The target is an O-methyltransferase from Neisseriales, possibly a single domain of it.

Target sequence: MLTRELLARLQSLWQEGYQLDHATTLRHEKRLNITPDTGQLLYQLVRHQRGGDILEIGTSNGYSTLWMALALRDLPGRIVTLDVSPEKQVLAQQNLQAFAVQDRVQLECRDAEASGWPKPRTTART

Starting nanobody, the binder (both chains are numbered sequentially): QVQLVESGGGLVQPGRSLRLSCAASGYTVSSFAMAWYRQAPGKQRELVASINSLDVIAYADSVKGRFTISRDNGKNTVYLQMNSLKPEDTAVYYCNVLLSKYWGQGTQVTVSS

Predicted structure:
């Protein structure tokens, strides 16, 4: 169940991303978070399908991940979420911890892959 | 206009402590994730500590147990308490609004016998 307190904390994170996105012209500095209405839709879709494993391409600060992880709290399933930025994933991990849903989420960072290391690639979606 | 001003750096012997301050103006430190980075000569800038807008803290492994990030919302200031300093901690330390272009000028920390 989403409490008023959880919804207020989600709104605060959305506002943070919104303010920073309007302070920059560079796309790679933007969080590009979904709207709160889209977050509620994702929550209801996960609830309607009764959980399940989810792959998310683009973690950013973890906002959309939070909506889905909160829907999974009493349902089976886990989220794997991918981003190329280790700093974004540090922030996303902190945000997931603030909502106590980090155990539902596997954060994957792909920056070593982009460096041209000689190892075979693991498949990821964007 | 956003400004971040670091202070508190200096030359200290190994094992001593320093507290860095980052005074912010033009925005509120409690509303955003805040970070400390450091850069040693010839090395890439690295994230040392961060505190998100919901007060969750993360540290680089190399400083866990020795460094503490905190903020004082009344003074609009973020701190980095650095205990048990080692020569490897020698660097310029920067305050940053995490994932933004807003950086302080840096403050030098030198740990040497």
């Amino acid at each position: 169940m989403l409490t008023r307190e959880l919804l207020a904390r989600l709104q605060s994170l959305w506002q943070e991303g919104y303010q920073l996105d309007h302070a920059t012209t560079l796309r790679h500095e933007k969080r590009l978070n979904i709207t709160p209405d889209t977050g509620q839709l994702l929550y209801q879709l996960v609830r309607h399908q009764r959980g399940g494993d989810i792959l998310e391409i683009g973690t950013s600060n973890g906002y959309s991940t939070l909506w889905m992880a909160l829907a999974l709290r009493d349902l089976p399933g886990r989220i794997v979420t991918l981003d190329v930025s280790p700093e974004k994933q540090v922030l996303a991990q902190q945000n997931l911890q603030a909502f106590a849903v980090q155990d539902r989420v596997q954060l994957e960072c792909r920056d070593a892959e982009a460096s041209g290391w000689p190892k075979p690639r693991t498949t990821a979606r964007t | 206009q956003v400004q971040l001003v670091e202070s508190g750096g200096g030359l200290v012997q190994p094992g001593r402590s320093l507290r860095l301050s980052c005074a912010a103006s033009g925005y509120t430190v409690s509303s955003f994730a805040m970070a400390w980075y450091r850069q040693a000569p010839g090395k890439q800038r690295e994230l040392v500590a961060s505190i998100n807008s919901l007060d969750v803290i993360a540290y680089a492994d190399s400083v866990k147990g020795r460094f503490t990030i905190s903020r004082d919302n009344g003074k609009n200031t973020v701190y980095l308490q650095m205990n048990s300093l080692k020569p490897e901690d020698t660097a310029v330390y920067y305050c940053n609004v995490l994932l933004s272009k807003y950086w302080g000028q840096g403050t030098q920390v030198t740990v040497s016998s």

All structures and binding effects described here are computed predictions, and none has been measured.

## Variant 1: L98F

With L98F in place, the binder is predicted to hold the target more tightly than the starting design does. Leu98, in the binder's CDR3, makes a backbone hydrogen bond to target Arg31 and rests against Leu91. Phenylalanine keeps both and also reaches target Glu87 and Val90, while the binder's neighbouring Leu99 gains contact with Leu91. The broader ring probably covers more of this partly nonpolar helix face. This variant becomes the baseline, the best design so far.

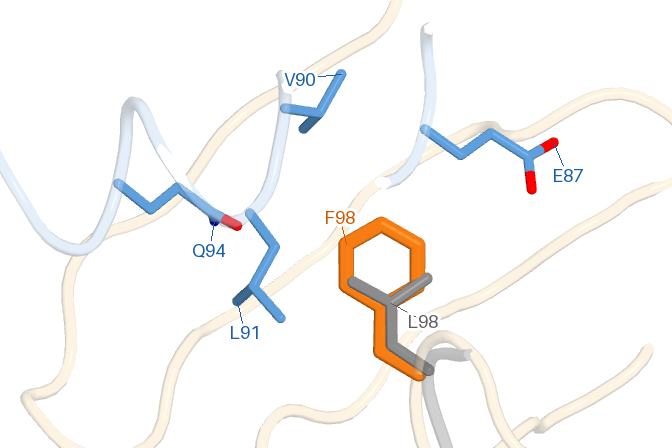
Close-up of L98F with target Glu87, Val90, Leu91 and Gln94, showing the old side chain in gray, the new one in orange and target residues in blue. Each close-up shows one of several predicted models, with close polar atoms joined by dashes; the text follows the consensus of the predictions, so the two can differ.

## Variant 2: N52K

If N52K goes ahead, the baseline is expected to remain by far the better binder. Asn52 in CDR2 lies against target Gln94 and hydrogen-bonds to its backbone and to Asn95. With lysine, no reliable binding arrangement emerges. A long, charged side chain plausibly cannot reproduce the close-range bonds of a compact amide, and Asn52 stays.

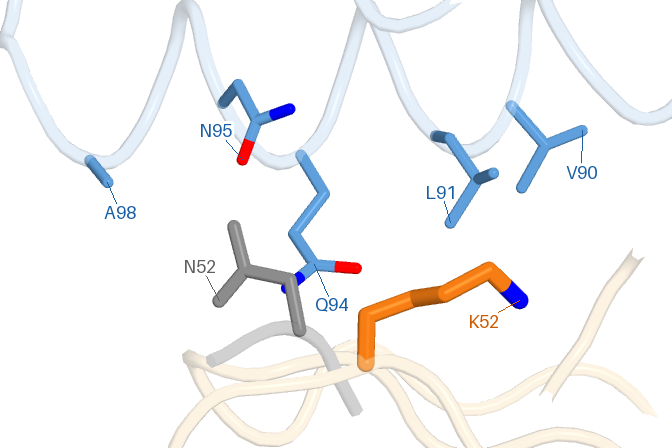
Close-up of N52K with target Val90, Leu91, Gln94, Asn95 and Ala98.

## Variant 3: F32S, S53H, L99E and Y102W

The predicted affinity of the variant combining F32S, S53H, L99E and Y102W falls far behind the baseline. In the baseline, binder Phe32 covers target Glu16, Gln19 and Leu20, Ser53 hydrogen-bonds to Glu16, Leu99 lies against Glu87, Lys88 and Leu91, and Tyr102 meets Ala23. The variant cannot be placed on the target with confidence. Losing the Phe32 ring or bringing a negative charge near Glu87 could each be costly, but no single replacement can be blamed. None is kept.

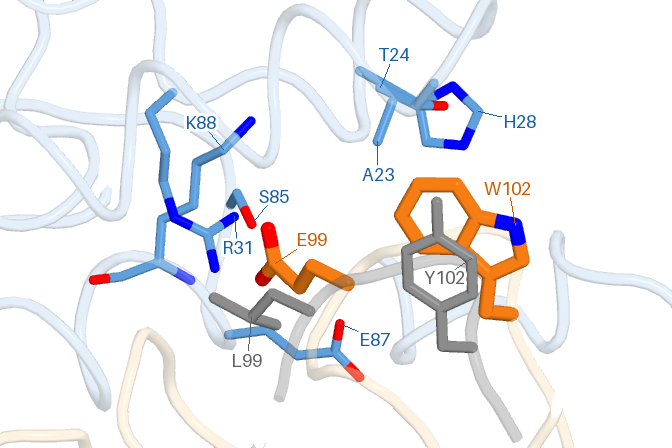
Close-up of L99E and Y102W with target residues including Ala23, Arg31, Glu87 and Lys88.

## Variant 4: V97F

Once V97F is introduced, the modelled binder holds the target about as before. Val97 in CDR3 only grazes target Leu20, and phenylalanine finds no lasting contact. The added bulk apparently contributes nothing to the interface, and the baseline stands.

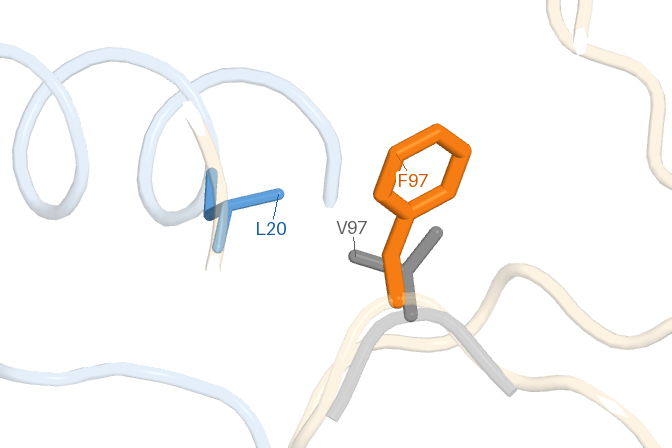
Close-up of V97F with target Leu20.

## Variant 5: I51V

If I51V is applied, the baseline is roughly matched in predicted binding. Isoleucine and valine at this CDR2 position both merely brush target Gln94, so the lost methyl group seems to matter little. Ile51 is retained.

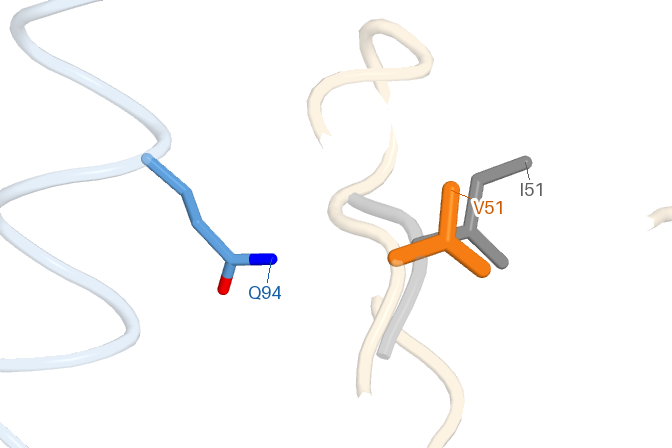
Close-up of I51V with target Gln94.

## Variant 6: L99F

Set against the baseline, the computed affinity of the L99F variant comes out behind. Phenylalanine preserves this CDR3 residue's backbone hydrogen bond to target Arg31 and its contact with Lys88, but trades Glu87 and Leu91 for packing against Arg31. Binder Val97 settles against target Leu20, without making up the difference. The flat ring appears to fit this site less well than a branched aliphatic side chain, and Leu99 stays.

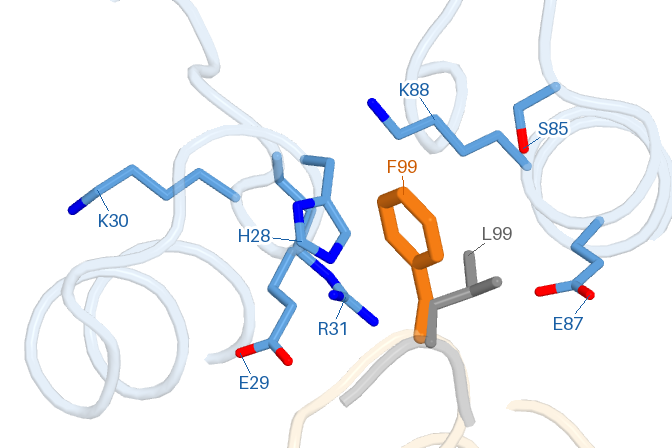
Close-up of L99F with target residues including Arg31, Glu87 and Lys88.

## Variant 7: S50I

With S50I, the binder is predicted to hold the target more loosely. Ser50 in CDR2 hydrogen-bonds to target Gln94 through both backbone and side chain. Isoleucine keeps the backbone bond but can offer only packing in place of the hydroxyl. Binder Leu47 and Phe98 also lose target Val90, and binder Ala58 loses Gln94, suggesting that the larger residue pushes the surfaces apart. The replacement is dropped.

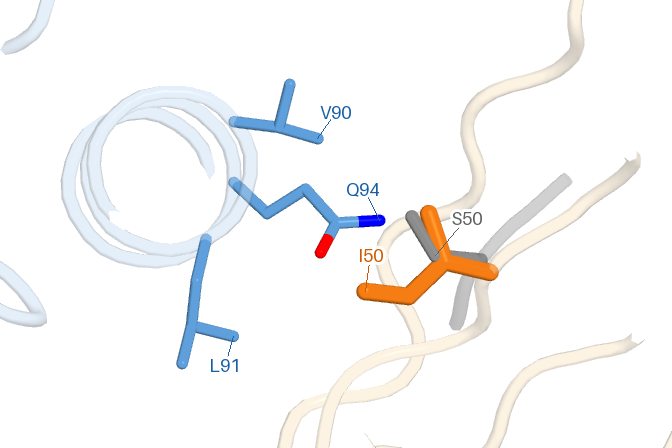
Close-up of S50I with target Val90, Leu91 and Gln94.

## Variant 8: L54F

If L54F goes ahead, the baseline is outperformed in predicted binding. Leu54 in CDR2 rests on target Ala98 and Phe99. Phenylalanine retains these and extends to Arg9 and Leu13, bridging two helices. The gain probably comes from burying more of this largely hydrophobic patch. The new baseline carries L98F and L54F.

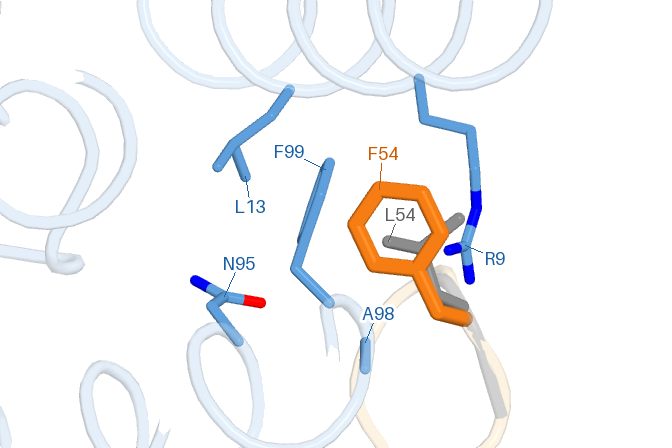
Close-up of L54F with target Arg9, Leu13, Asn95, Ala98 and Phe99.

## Variant 9: N52E, S53Y, L99F and Y102E

For the variant with N52E, S53Y, L99F and Y102E, predicted affinity comes out far behind the baseline. No dependable complex is modelled. The replacements alter the binder residues that hydrogen-bond to target Gln94, Asn95 and Glu16, along with CDR3 side chains that meet Leu91 and Ala23. L99F is unfavourable alone and position 52 has already proved sensitive, but the loss cannot be apportioned. All four are discarded.

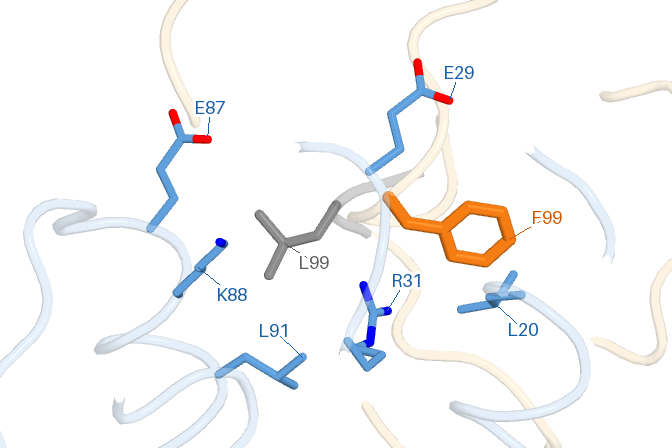
Close-up of L99F, with the variant laid onto the earlier design's pose, among target residues including Arg31, Glu87, Lys88 and Leu91.

## Variant 10: I57T

Once I57T is made, the binder is expected to bind much as before. This CDR2 residue makes only glancing contact with target Gln94, whether it is nonpolar isoleucine or polar threonine, which may explain the indifference. The baseline is unchanged.

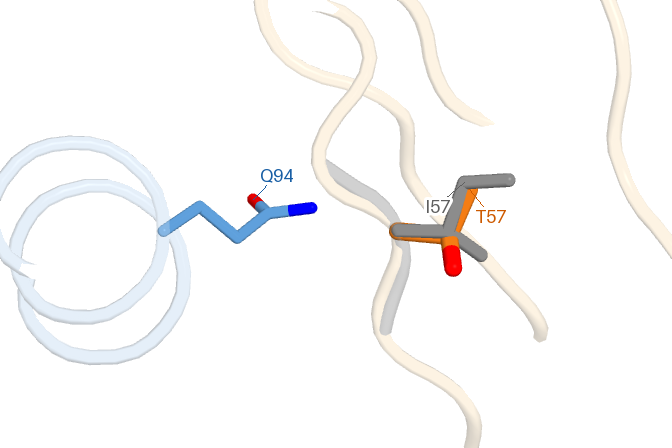
Close-up of I57T with target Gln94.

## Variant 11: D55G

If D55G is introduced, the variant and the baseline are about level in modelled binding. Neither aspartate nor glycine at this CDR2 position engages the target steadily. Elsewhere, binder Leu47 and Ala58 meet target Trp117, with Leu47 also forming a backbone hydrogen bond to it. These additions bring no evident benefit, and Asp55 remains.

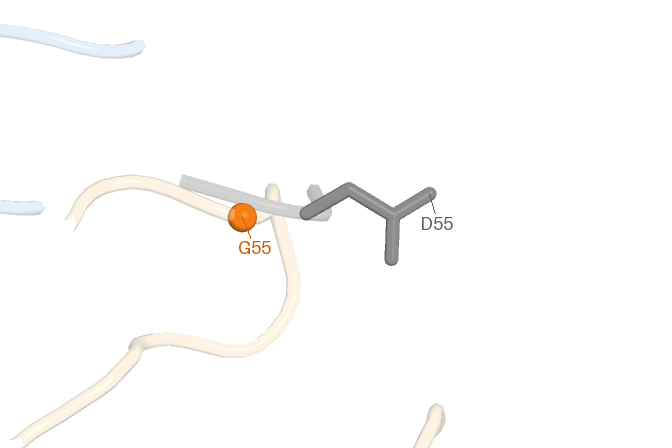
Close-up of D55G, with no target residue near enough to be drawn.

## Variant 12: F32Y

The predicted affinity of the F32Y variant comes out about even with the baseline. In CDR1, tyrosine covers target Glu16, Gln19 and Leu20 just as phenylalanine does. The shared ring seems to do the work, while the hydroxyl gains no hydrogen bond to the target. Phe32 is kept.

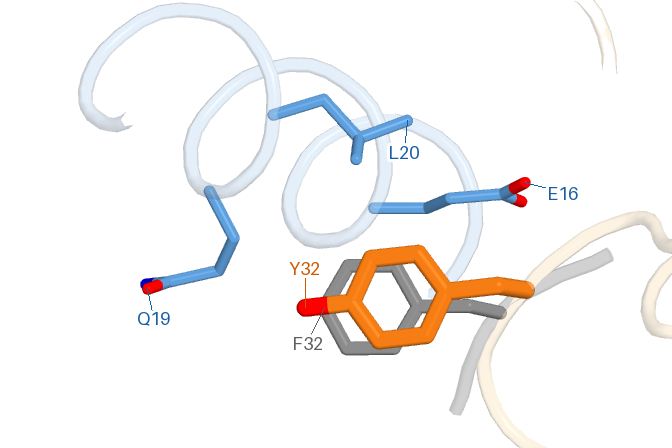
Close-up of F32Y with target Glu16, Gln19 and Leu20.

## Variant 13: K101G

With K101G in place, computed binding is essentially unchanged. Lys101 in CDR3 hydrogen-bonds to the backbone of target Ala23, whereas glycine has no persistent contact here. A bond made by a flexible, probably exposed lysine may be worth little. The baseline stands.

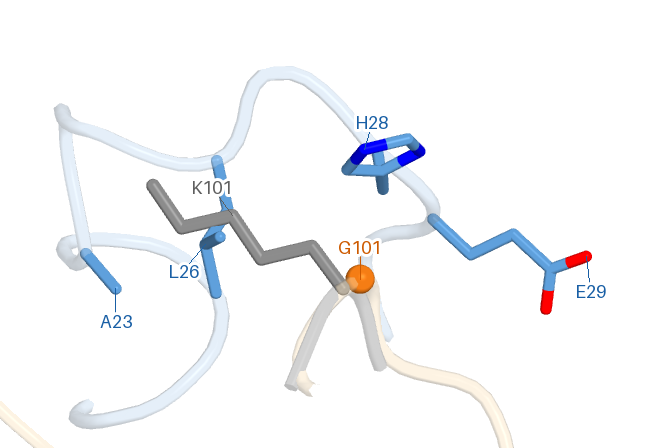
Close-up of K101G with target Ala23, Leu26, His28 and Glu29.

## Variant 14: L99V

If L99V goes ahead, the baseline is approximately matched in predicted affinity. Valine keeps the backbone hydrogen bond to target Arg31 and, unlike phenylalanine, stays against Glu87, Lys88 and Leu91 together, consistent with a preference for branched aliphatic residues. Binder Lys101 gains contact with target Glu29, while framework Tyr37 loses a hydrogen bond to target Glu87. Leu99 is retained.

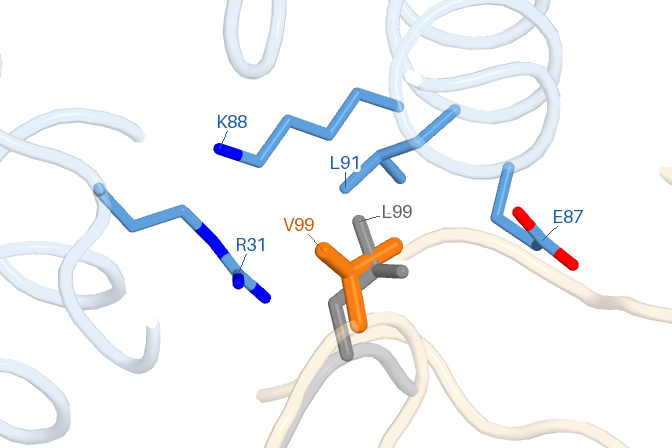
Close-up of L99V with target Arg31, Glu87, Lys88 and Leu91.

## Variant 15: V97I

Against the baseline, the modelled affinity of the V97I variant comes out about even. Isoleucine turns valine's marginal touch on target Leu20 into steady packing, but the extra buried surface is presumably too small to matter. Val97 stays.

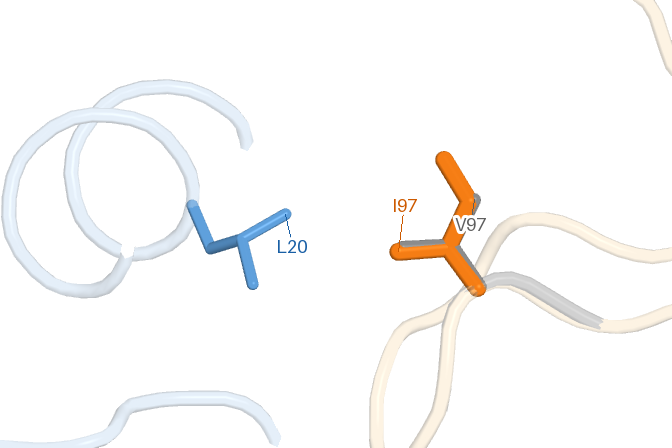
Close-up of V97I with target Leu20.

## Variant 16: S31L, M34Q, I57T and K101G

Once S31L, M34Q, I57T and K101G are combined, the binder is predicted to hold the target more tightly. In CDR1, position 31 still only skims target Glu16, and position 34 still has no stable contact. Thr57 brushes target Gln94 as isoleucine does. Gly101 exchanges the lysine's bond to target Ala23 for a backbone hydrogen bond to Glu29, which is absent with K101G alone. Since I57T and K101G are each neutral and the other two are untested singly, no one replacement earns the credit, and the contacts do not clearly explain the gain. All four enter the baseline.

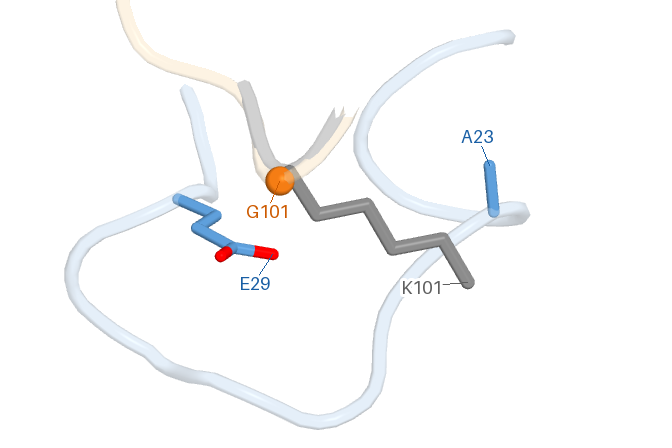
Close-up of K101G with target Ala23 and Glu29.

## The resulting design

The best design carries S31L, M34Q, L54F, I57T, L98F and K101G. It is predicted to bind far better than the starting nanobody, through a confidently modelled interface.

Final sequence: QVQLVESGGGLVQPGRSLRLSCAASGYTVSLFAQAWYRQAPGKQRELVASINSFDVTAYADSVKGRFTISRDNGKNTVYLQMNSLKPEDTAVYYCNVFLSGYWGQGTQVTVSS

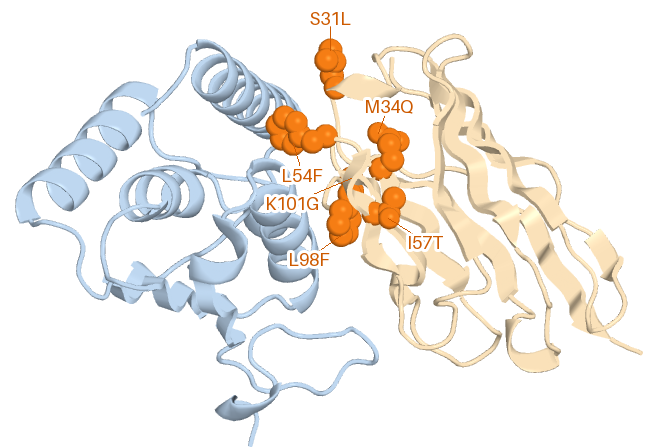
The whole final complex, with the target in pale blue, the binder in pale orange and side chains that differ from the start as orange spheres.

## What the target asks of a binder

The predictions favour aromatic rings at two binder positions: Phe98 over target Glu87, Val90 and Leu91, and Phe54 across Arg9, Leu13, Ala98 and Phe99. Between these patches they favour small polar residues, with Ser50 and Asn52 hydrogen-bonding to target Gln94 and Asn52 also to Asn95. Binder position 99 suits leucine or valine, and position 32 accepts phenylalanine or tyrosine against target Glu16, Gln19 and Leu20. The modelled interface also includes backbone bonds from binder residues 98 and 99 to target Arg31, and bonds from binder Ser53 to Glu16 and Tyr37 to Glu87, though their separate worth is not established.

The predictions disfavour isoleucine at binder position 50, lysine at 52, phenylalanine at 99, and replacing several well-engaged residues at once. Single replacements at the peripheral positions 51, 55, 57, 97 and 101 change little. Added bulk is expected to help where it reaches more nonpolar target surface while preserving the existing packing and hydrogen bonds.